Pairing two helices with a Streptomyces nuclear transport factor 2 family protein

This site asks a binder to cover a sheet with mixed chemistry. Aromatic and aliphatic side chains, which gain from being shielded from water, lie beside charged groups, which are costly to bury without a partner. The target is a nuclear transport factor 2 family protein from an unclassified Streptomyces, possibly one domain of it, and the binder is an 83-residue miniprotein. All structures and effects described here come from calculations on the interface, and none from experiment.

Target sequence: MKQSASSESARIVFASPARSGRIGTAIQREVRAPTACSEVAMSQHTHIPTRNQDVLNPTSLVQRYYRLVDERDISGLVSLFEPTAEYYRPGYEKLSGHADLENFYRAERVIESGRHTLSKIISEGREVAVHGTFDGVLRNGDKVAIRFADFFTTTSSGTFSLRETFFYTPLV

Starting binder: SPLARFEEQLVRFSSRAQALERRLSARASTPRGRRRRREARAFFREVGRYFARELRRHGLRELSPEAQRAFRRLQRLLSERSS

Folding the sequences together gives this model.
């Protein structure tokens, strides 16, 4: 049997930056766009056409979001949101639009790397509720294991108009 | 503050859970709709246990009246029948 020190992990998640409850707006910009990221031109191709008409259902869209964030494809994940989309996350003011989202995911998010595991996804109409866990490493090197819930609202165009995140962490 | 963030989360979660439950209840005349509602309630119950645990440690009376109402609404949602 394994016994996770889940209470210990929860304390670690909220130990930064220490005192005040301001989740650090840690300014990290080791944006390391892969040096070869502009090497897309293929001399010859049976390129699969990109069709905007292949609209993902809400569940699949959410699964794509978590895959992209785990892969650290920031441009990709931001493109899943409407230009007017909003994101509510504890400890931050509301994020609005692509510029705010880009800045958050590239500079303010304290996560260096990790993996989301979704335990439950419930979709009805254009609403999706998600329950899951995240295991990862913060930019300061600390390991984290946290449970979370997310609500997404989708559009008929297969994008997100809203994300709201909730954490399962002790106040102390 | 940590308490203010906790209250915000509780209020927002209770609101979103109730809205989704209402939509699912409108579809509960079929076996598929009832199953989806049961799954949603299981999810809400899981999150509700977290809120209940933290409130037991910190006391319900430390919450704003709005957050107290949100918690009670969430509790009622979780105690009502799913069938």
């Amino acid at each position: 049997m394994k016994q996770s020190a889940s209470s210990e992990s929860a304390r670690i998640v909220f130990a930064s930056p220490a005192r005040s409850g301001r989740i650090g707006t840690a300014i990290q910009r080791e944006v390391r766009a892969p040096t070869a990221c502009s090497e897309v031109a293929m001399s010859q191709h049976t390129h699969i056409p990109t069709r905007n008409q292949d609209v993902l259902n809400p569940t699949s869209l959410v699964q794509r979001y978590y895959r992209l964030v785990d892969e650290r494809d920031i441009s990709g994940l931001v493109s899943l949101f409407e230009p007017t989309a909003e994101y509510y996350r504890p400890g931050y003011e509301k994020l609005s639009g692509h510029a705010d989202l880009e800045n958050f995911y590239r500079a303010e998010r304290v996560i260096e790397s990790g993996r989301h595991t979704l335990s439950k996804i419930i979709s009805e109409g254009r609403e999706v509720a998600v329950h899951g866990t995240f295991d990862g490493v913060l930019r300061n090197g600390d390991k984290v294991a946290i449970r979370f819930a997310d609500f997404f609202t989708t559009t008929s165009s297969g994008t997100f108009s809203l994300r709201e995140t909730f954490f399962y962490t002790p106040l102390v | 503050s940590p308490l203010a963030r906790f209250e915000e989360q509780l209020v927002r979660f209770s609101s979103r859970a109730q809205a989704l439950e209402r939509r699912l209840s409108a579809r509960a005349s079929t076996p598929r709709g009832r199953r989806r509602r049961r799954e949603a309630r299981a999810f809400f119950r899981e999150v509700g246990r977290y809120f209940a645990r933290e409130l037991r440690r910190h006391g319900l009376r430390e919450l704003s009246p709005e957050a107290q109402r949100a918690f009670r609404r969430l509790q009622r949602l979780l105690s009502e029948r799913s069938s």

In the starting model, the binder's first helix lays Phe13 against the target's Phe151 and Phe166, while Arg12 and Arg16 pair with target glutamates. The second helix runs from the target's Ile122 to its terminal loop around Tyr168 and Leu171. Each candidate is compared with the working design, the best so far, which is initially this binder. Changes always refer to binder residues.

Arg16Phe/Arg36Pro gives a large predicted loss. In the first helix, Arg16 forms salt bridges with the target's Glu127 and Glu164 and a hydrogen bond to Thr153; phenylalanine merely rests against Glu127 and Phe151. In the second helix, proline gives up Arg36's bonds to the target's Ser123 backbone and Glu124. An aromatic ring beside unpaired acids and a proline within a helix are both plausible costs.

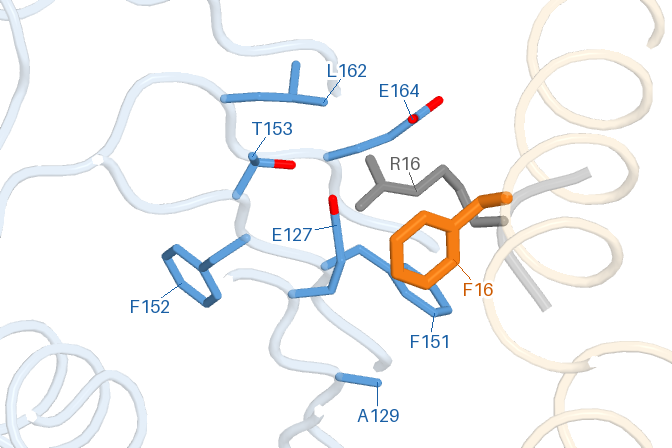
Arg16Phe is shown near the target's Glu127, Phe151, Thr153 and Glu164, with the old side chain gray, the new one orange and target residues blue. Each close-up shows one of several predicted models, with close polar atoms joined by dashes; the text goes by what most predictions agree on, which may be fewer bonds.

With Arg16Ala/Val47Phe, computed binding goes up. Alanine also abandons the salt bridges at position 16, keeping only the target's Phe151, so they are evidently dispensable here. In the second helix, Val47 reaches just the target's Tyr168, whereas phenylalanine extends to Ala149, Phe166 and Phe167 too. Filling this hydrophobic patch is the likeliest benefit, though neither change is tested alone. Both enter the working design.

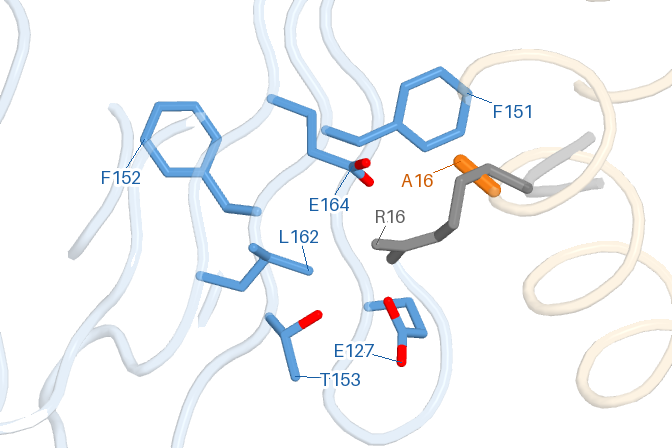
Arg16Ala is shown with the target's Glu127, Phe151, Thr153 and Glu164.

Pro2Glu/Arg36Ser/Glu39Ala scores far below the working design. Position 2 loses a faint contact with the target's Leu171, serine drops the salt bridge to Glu124, and Ala39 settles against Ile122, which the glutamate only grazed. The binder's Glu54 also leaves Leu171. The lost bridge is an obvious suspect, but these modest differences do not clearly explain so large a fall.

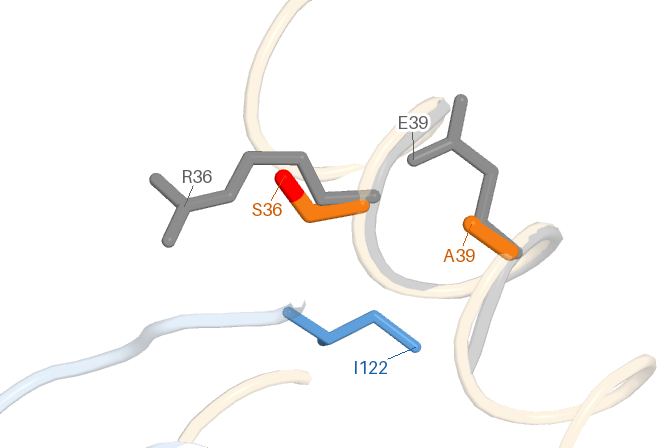
Arg36Ser and Glu39Ala are shown by the target's Ile122, with the old binder overlaid on the new pose.

Phe6Leu/Phe44Tyr is expected to reduce affinity. Phe6, in the first helix, touches the target's Leu171, and Phe44, in the second, touches Phe151; neither replacement holds a contact. The binder's Tyr50 and Glu54 also lose hydrogen bonds to the backbone of the target's terminal loop. Leucine may be too short, or the added hydroxyl awkward in nonpolar surroundings.

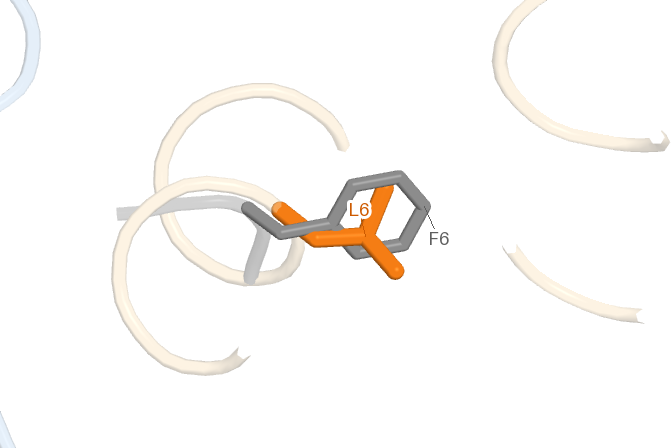
Phe6Leu is shown with the old binder overlaid on the new pose and no target residue near enough to draw.

Predicted binding is sharply reduced by Phe6Glu/Gln9Leu/Glu54Gln. Glu6 has no hold on the target's Leu171. Leu9 retains the target's Phe166 but loses Pro90, and its side chain cannot replace glutamine's hydrogen bond to the Phe167 backbone. Gln54 lets go of Pro170 and Leu171. Both helices thus loosen around the same end of the target, which probably accounts for the result.

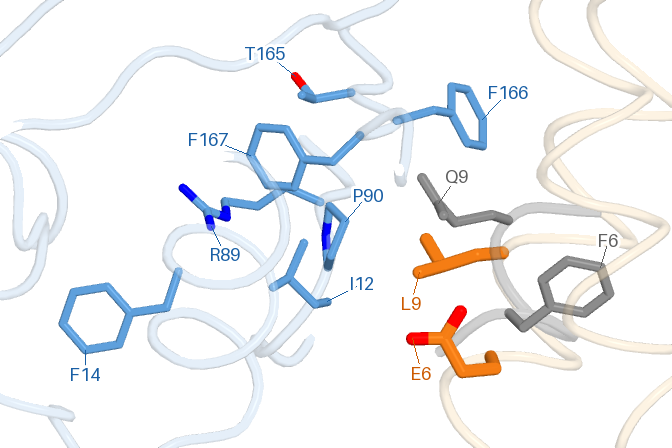
Gln9Leu and Phe6Glu are shown with the target's Pro90, Phe166 and Phe167.

Phe13Leu/Glu46Asp brings a large predicted loss. Leu13 still meets the target's Phe151 and Phe166, though with a smaller, nonaromatic surface. Glu46, in the second helix, pairs with the target's Lys120 and Arg147 and hydrogen-bonds to His131; the shorter aspartate still touches His131, but of those bonds keeps only the Arg147 bridge. Tyr50 and Glu54 of the binder lose loop contacts as well. Even conservative changes may remove useful reach.

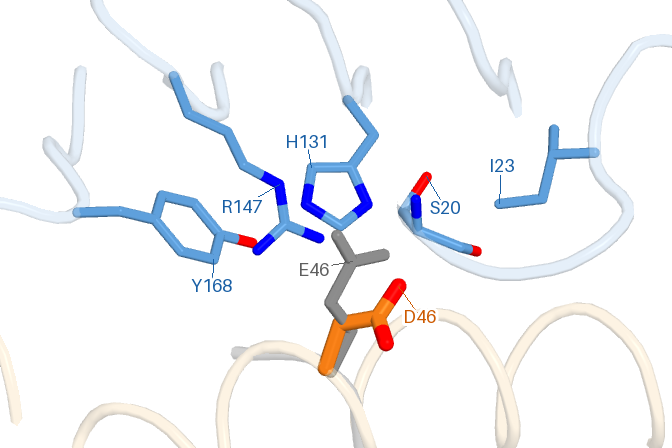
Glu46Asp is shown with the target's His131, Arg147 and Tyr168, the old binder overlaid on the new pose.

Computed binding goes down steeply with Ala16Leu/Glu39Tyr/Glu54Leu. Leu16 spreads from the target's Phe151 to Glu164 and Phe166, and Tyr39 lies against Lys120 and Ile122. However, Leu54 keeps only Pro170, losing the hydrogen bond to the Leu171 backbone, and the binder's Gln9 loses its bond to Phe167. The added bulk may be displacing better interactions.

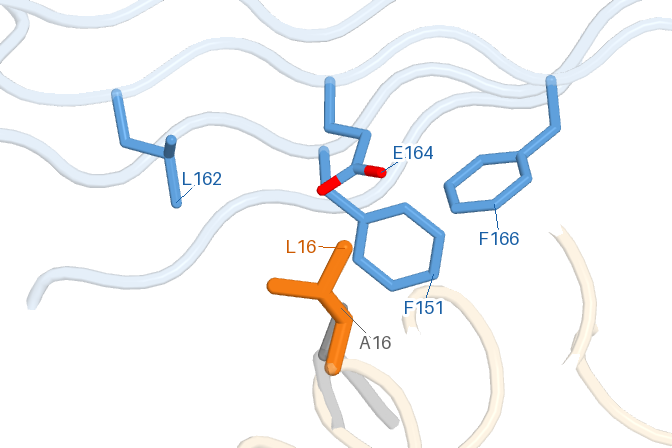
Ala16Leu is shown beside the target's Phe151, Glu164 and Phe166.

Phe6Trp/Leu20His is expected to reduce affinity greatly. Tryptophan touches the target's Pro170 in place of Leu171. Leu20, in the first helix, only skims the sheet, while histidine hydrogen-bonds to the target's Glu127 and Glu164 and meets Phe151. The binder moves, and its Glu54 and His58 leave Leu171. The new bonds apparently fail to repay that rearrangement.

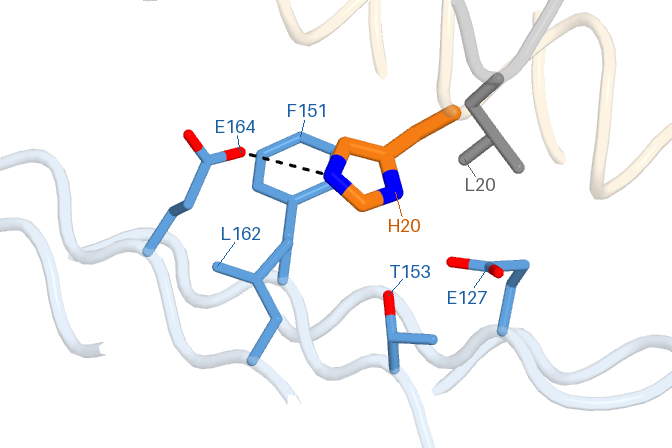
Leu20His is shown with the target's Glu127, Phe151 and Glu164, the old binder overlaid on the new pose.

Arg5Glu/Ala16His/Phe43Met leaves predicted binding essentially unchanged. Glu5 loses the arginine's contacts with the target's Phe14, Pro90 and Gly91, and the binder's Gln9 loses its backbone hydrogen bond. His16 adds the target's Phe166 and a hydrogen bond to Glu164. Met43 retains Ala129, Val130 and His131 but releases Lys120, Ile122 and Phe151. Gains and losses may cancel, and the working design stays as it is.

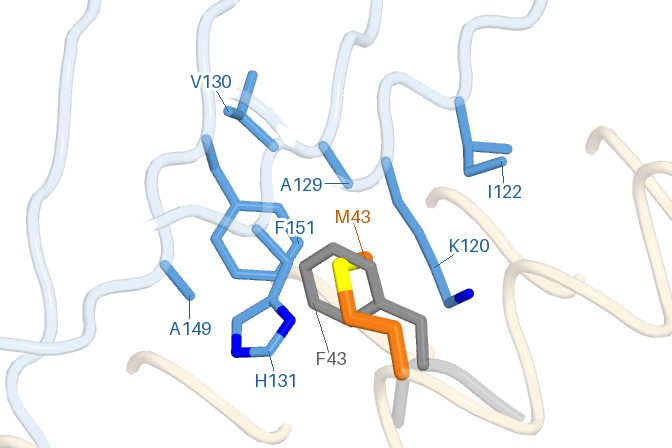
Phe43Met is shown among the target's Lys120, Ile122, Ala129, Val130, His131 and Phe151.

Arg5Val/Glu39Ala/Phe43Leu yields a predicted gain. Val5 keeps the target's Pro90 and Gly91 and trades Phe14 for Leu171, while Ala39 sits against Ile122. Leu43 covers less than the phenylalanine, just His131 and Phe151, but the binder's Leu20, Leu24 and Glu46 gain contacts with the target's Phe151, Ile122 and Tyr168, respectively. Smaller side chains may let the helices seat more closely, offsetting the loss of Phe6's contact with Leu171 and of the loop hydrogen bonds from Tyr50 and Glu54 to Thr169 and Leu171. All three changes are carried forward, with no way to divide the credit.

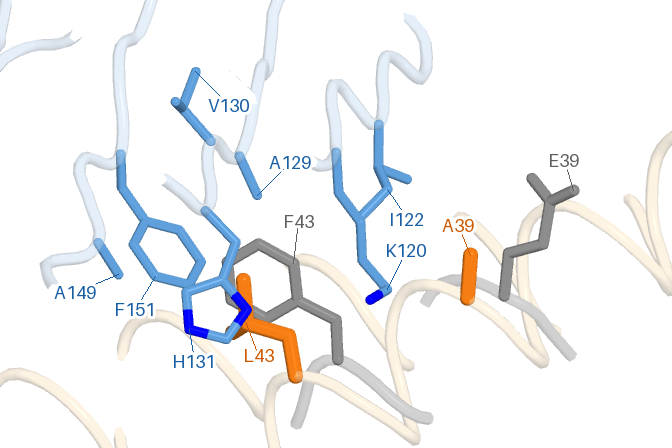
Phe43Leu and Glu39Ala are shown with the target's Ile122, His131 and Phe151.

Pro2Glu/Glu7Asn scores level with the new working design. Both positions lie early in the first helix, and neither engages the target consistently before or after, which fits the lack of effect.

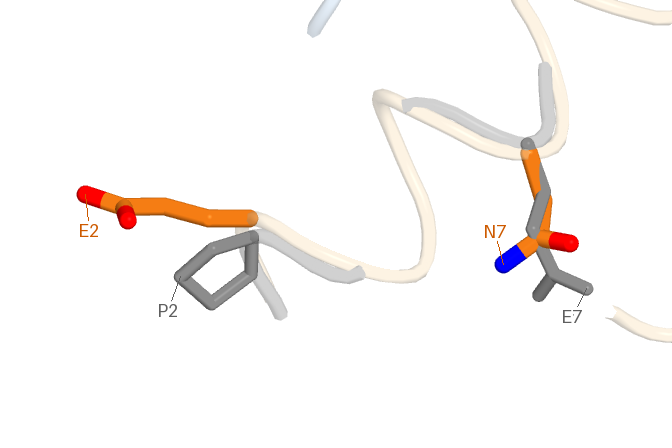
Pro2Glu and Glu7Asn are shown with the old binder overlaid on the new pose and no target residue near enough to draw.

Predicted binding is also about the same with Ser15Arg/Arg36Ser. Position 15 stays clear of the target either way. Ser36 gives up the bonds to the target's Ser123 backbone and Glu124 and just brushes Ile122. These peripheral bonds seem to add little, perhaps because water competes for them, which casts doubt on the bridge as the cause of the earlier loss with Ser36.

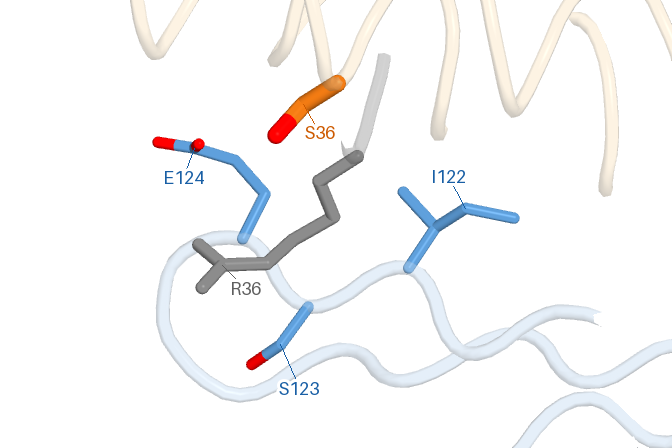
Arg36Ser is shown near the target's Ile122, Ser123 and Glu124.

Glu8Gln/Arg36Ser has no appreciable effect on computed binding. Glu8, in the first helix, only grazes the target's Gly91 and Tyr92, whereas glutamine donates a hydrogen bond to the Gly91 backbone. Ser36 again forfeits the arginine's bonds. The effects could offset each other, or both could be small.

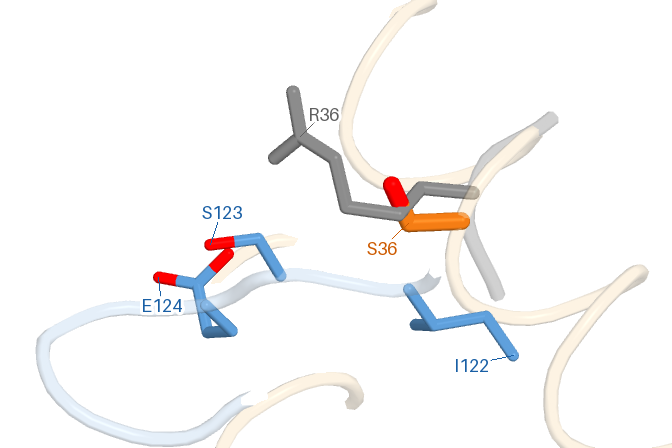
Arg36Ser is shown with the target's Ile122, Ser123 and Glu124.

Pro2Glu/Glu21Asp/Ala42Glu produces neither a predicted gain nor a loss. Positions 2 and 21 remain off the interface. In the second helix, Glu42 turns a faint contact with the target's Lys120 into a salt bridge, while the binder's Val5 slips off Leu171. An added ion pair at the rim appears to be worth little.

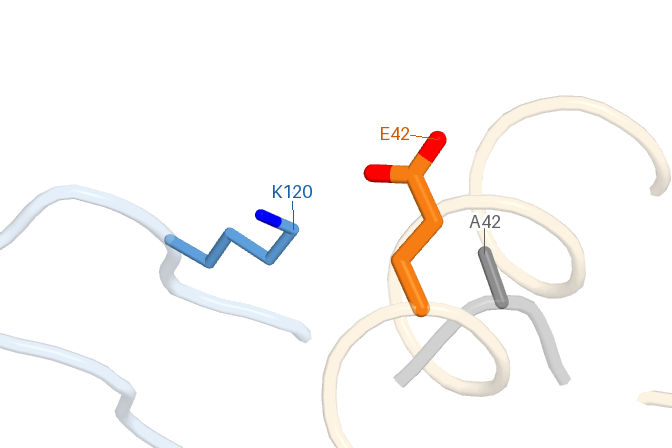
Ala42Glu is shown beside the target's Lys120.

For Glu8Lys/Ala40Ser/Glu46Lys, predicted binding is reduced. Lys8 stands away from the target, and Ser40 touches Ile122 as alanine did. Lys46 keeps the target's His131 but loses Tyr168 and the salt bridge with Arg147. The binder's Val5, Leu20 and Leu24 also shed nonpolar contacts. Placing a positive charge near the target's Arg147 and Lys120 is the most plausible cause.

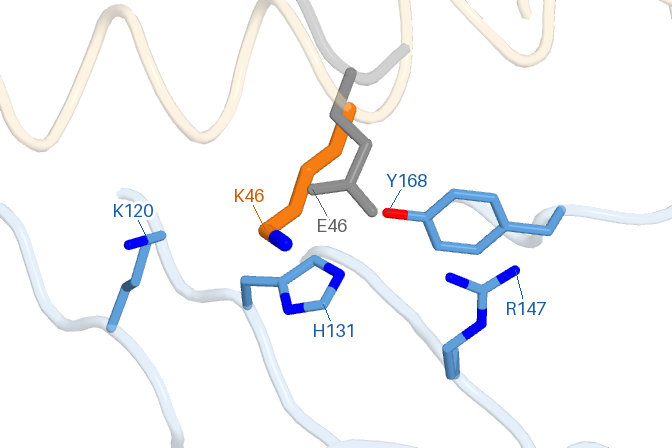
Glu46Lys is shown with the target's Lys120, His131, Arg147 and Tyr168.

Leu24Lys/Tyr50Phe falls far below the working design in computed binding. Lys24 abandons the leucine's contacts with the target's Ile122 and Glu124. Phe50 lies against Tyr168 and Thr169 but lacks a hydroxyl, and the hydrogen bond to the Tyr168 backbone disappears. The binder repositions, with Val5 leaving the target's Pro90 and Leu171 and Ala16 leaving Phe151. Either residue could have been holding it in register.

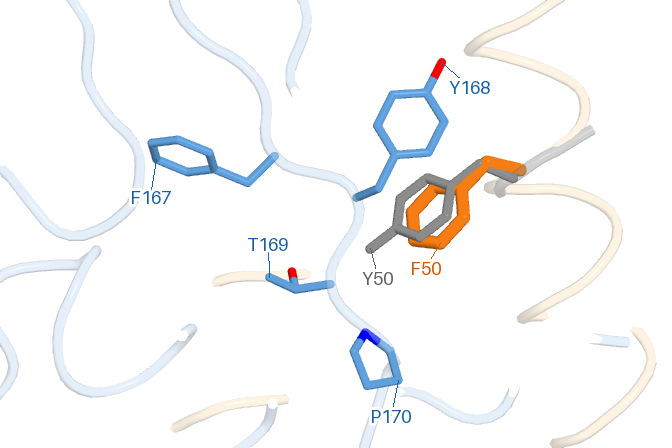
Tyr50Phe is shown along the target's Phe167, Tyr168, Thr169 and Pro170, the old binder overlaid on the new pose.

A large predicted loss follows Glu8Gln/Arg12Pro. Gln8 now only skims the target's Pro90 and Gly91. Arg12 lies against Tyr88 and Phe166 and pairs with Glu164, while proline keeps Phe166 alone, and the binder's Val5, Leu20 and Leu24 lose contacts too. Since Glu8Gln was tolerated earlier, proline is the likelier cause: it removes the charge and cannot donate the backbone hydrogen bond that the helix needs.

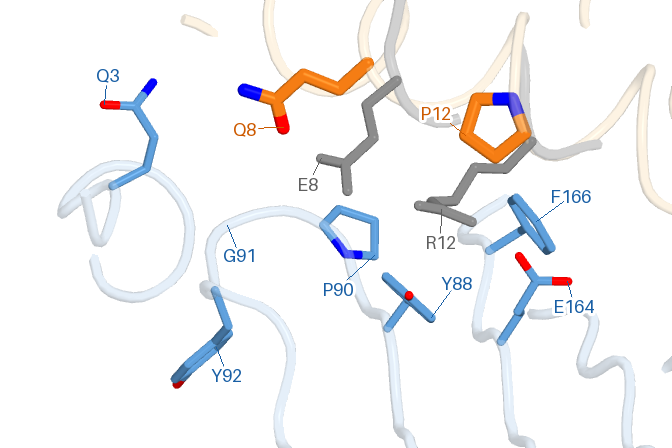
Arg12Pro and Glu8Gln are shown with the target's Tyr88, Pro90, Gly91, Glu164 and Phe166.

Pro2Ile/Ala39Pro leaves expected affinity about where it was. Ile2 reaches the target's Leu171 and Val172, and Pro39 adds Lys120 to the Ile122 contact, while the binder's Glu46 loses Tyr168. The extra peripheral contacts bring no net benefit, though a proline is evidently accommodated here. Neither change is kept.

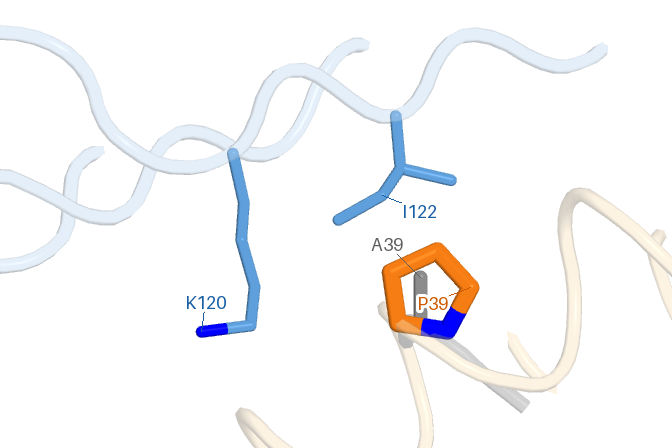
Ala39Pro is shown with the target's Lys120 and Ile122, the old binder overlaid on the new pose.

The best design overall carries Arg5Val/Arg16Ala/Glu39Ala/Phe43Leu/Val47Phe. Its predicted binding is far above that of the starting binder, and its interface is modelled with confidence.

Final binder: SPLAVFEEQLVRFSSAAQALERRLSARASTPRGRRRRRAARALFREFGRYFARELRRHGLRELSPEAQRAFRRLQRLLSERSS

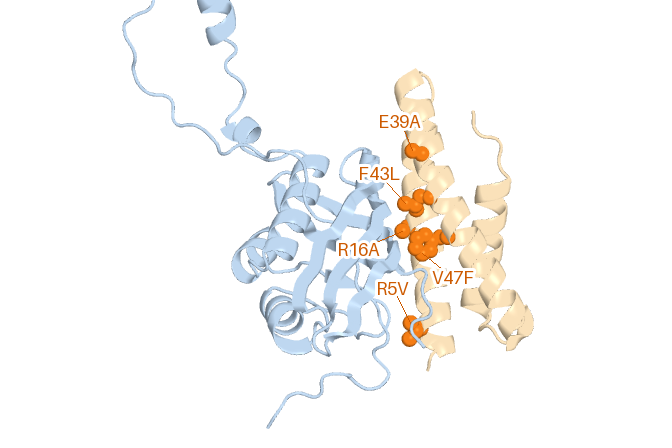
The whole final complex is shown with the target pale blue, the binder pale orange and the side chains that differ from the start as orange spheres.

The predictions favor a closely fitted nonpolar center over the target's Ala149, Phe151, Phe166 and Tyr168, supplied by aromatic rings at binder positions 13 and 47. Around it they favor modest side chains: Ala16 and Leu20 over the target's Phe151, Leu43 by His131, Leu24, Ala39 and Ala40 around Ile122, and Val5 by Pro90 and Leu171. The polar groups that appear worth keeping are the binder's Gln9 and Tyr50, which bond to the target's backbone, Arg12 opposite Glu164, and a full-length glutamate at 46 opposite Arg147. Because changes always came in groups, each assignment is an inference.

The predictions argue against large hydrophobic residues at binder position 16, although histidine is tolerated, and against proline at 12, a shorter or positive side chain at 46, and removing Leu24 and the Tyr50 hydroxyl together. Every candidate that altered Phe6 or Glu54 lost ground, so both deserve caution, although neither is a steady contact in the final model. Rim salt bridges from positions 36 and 42 and extra contacts from position 2 offer little predicted advantage over a well-seated center.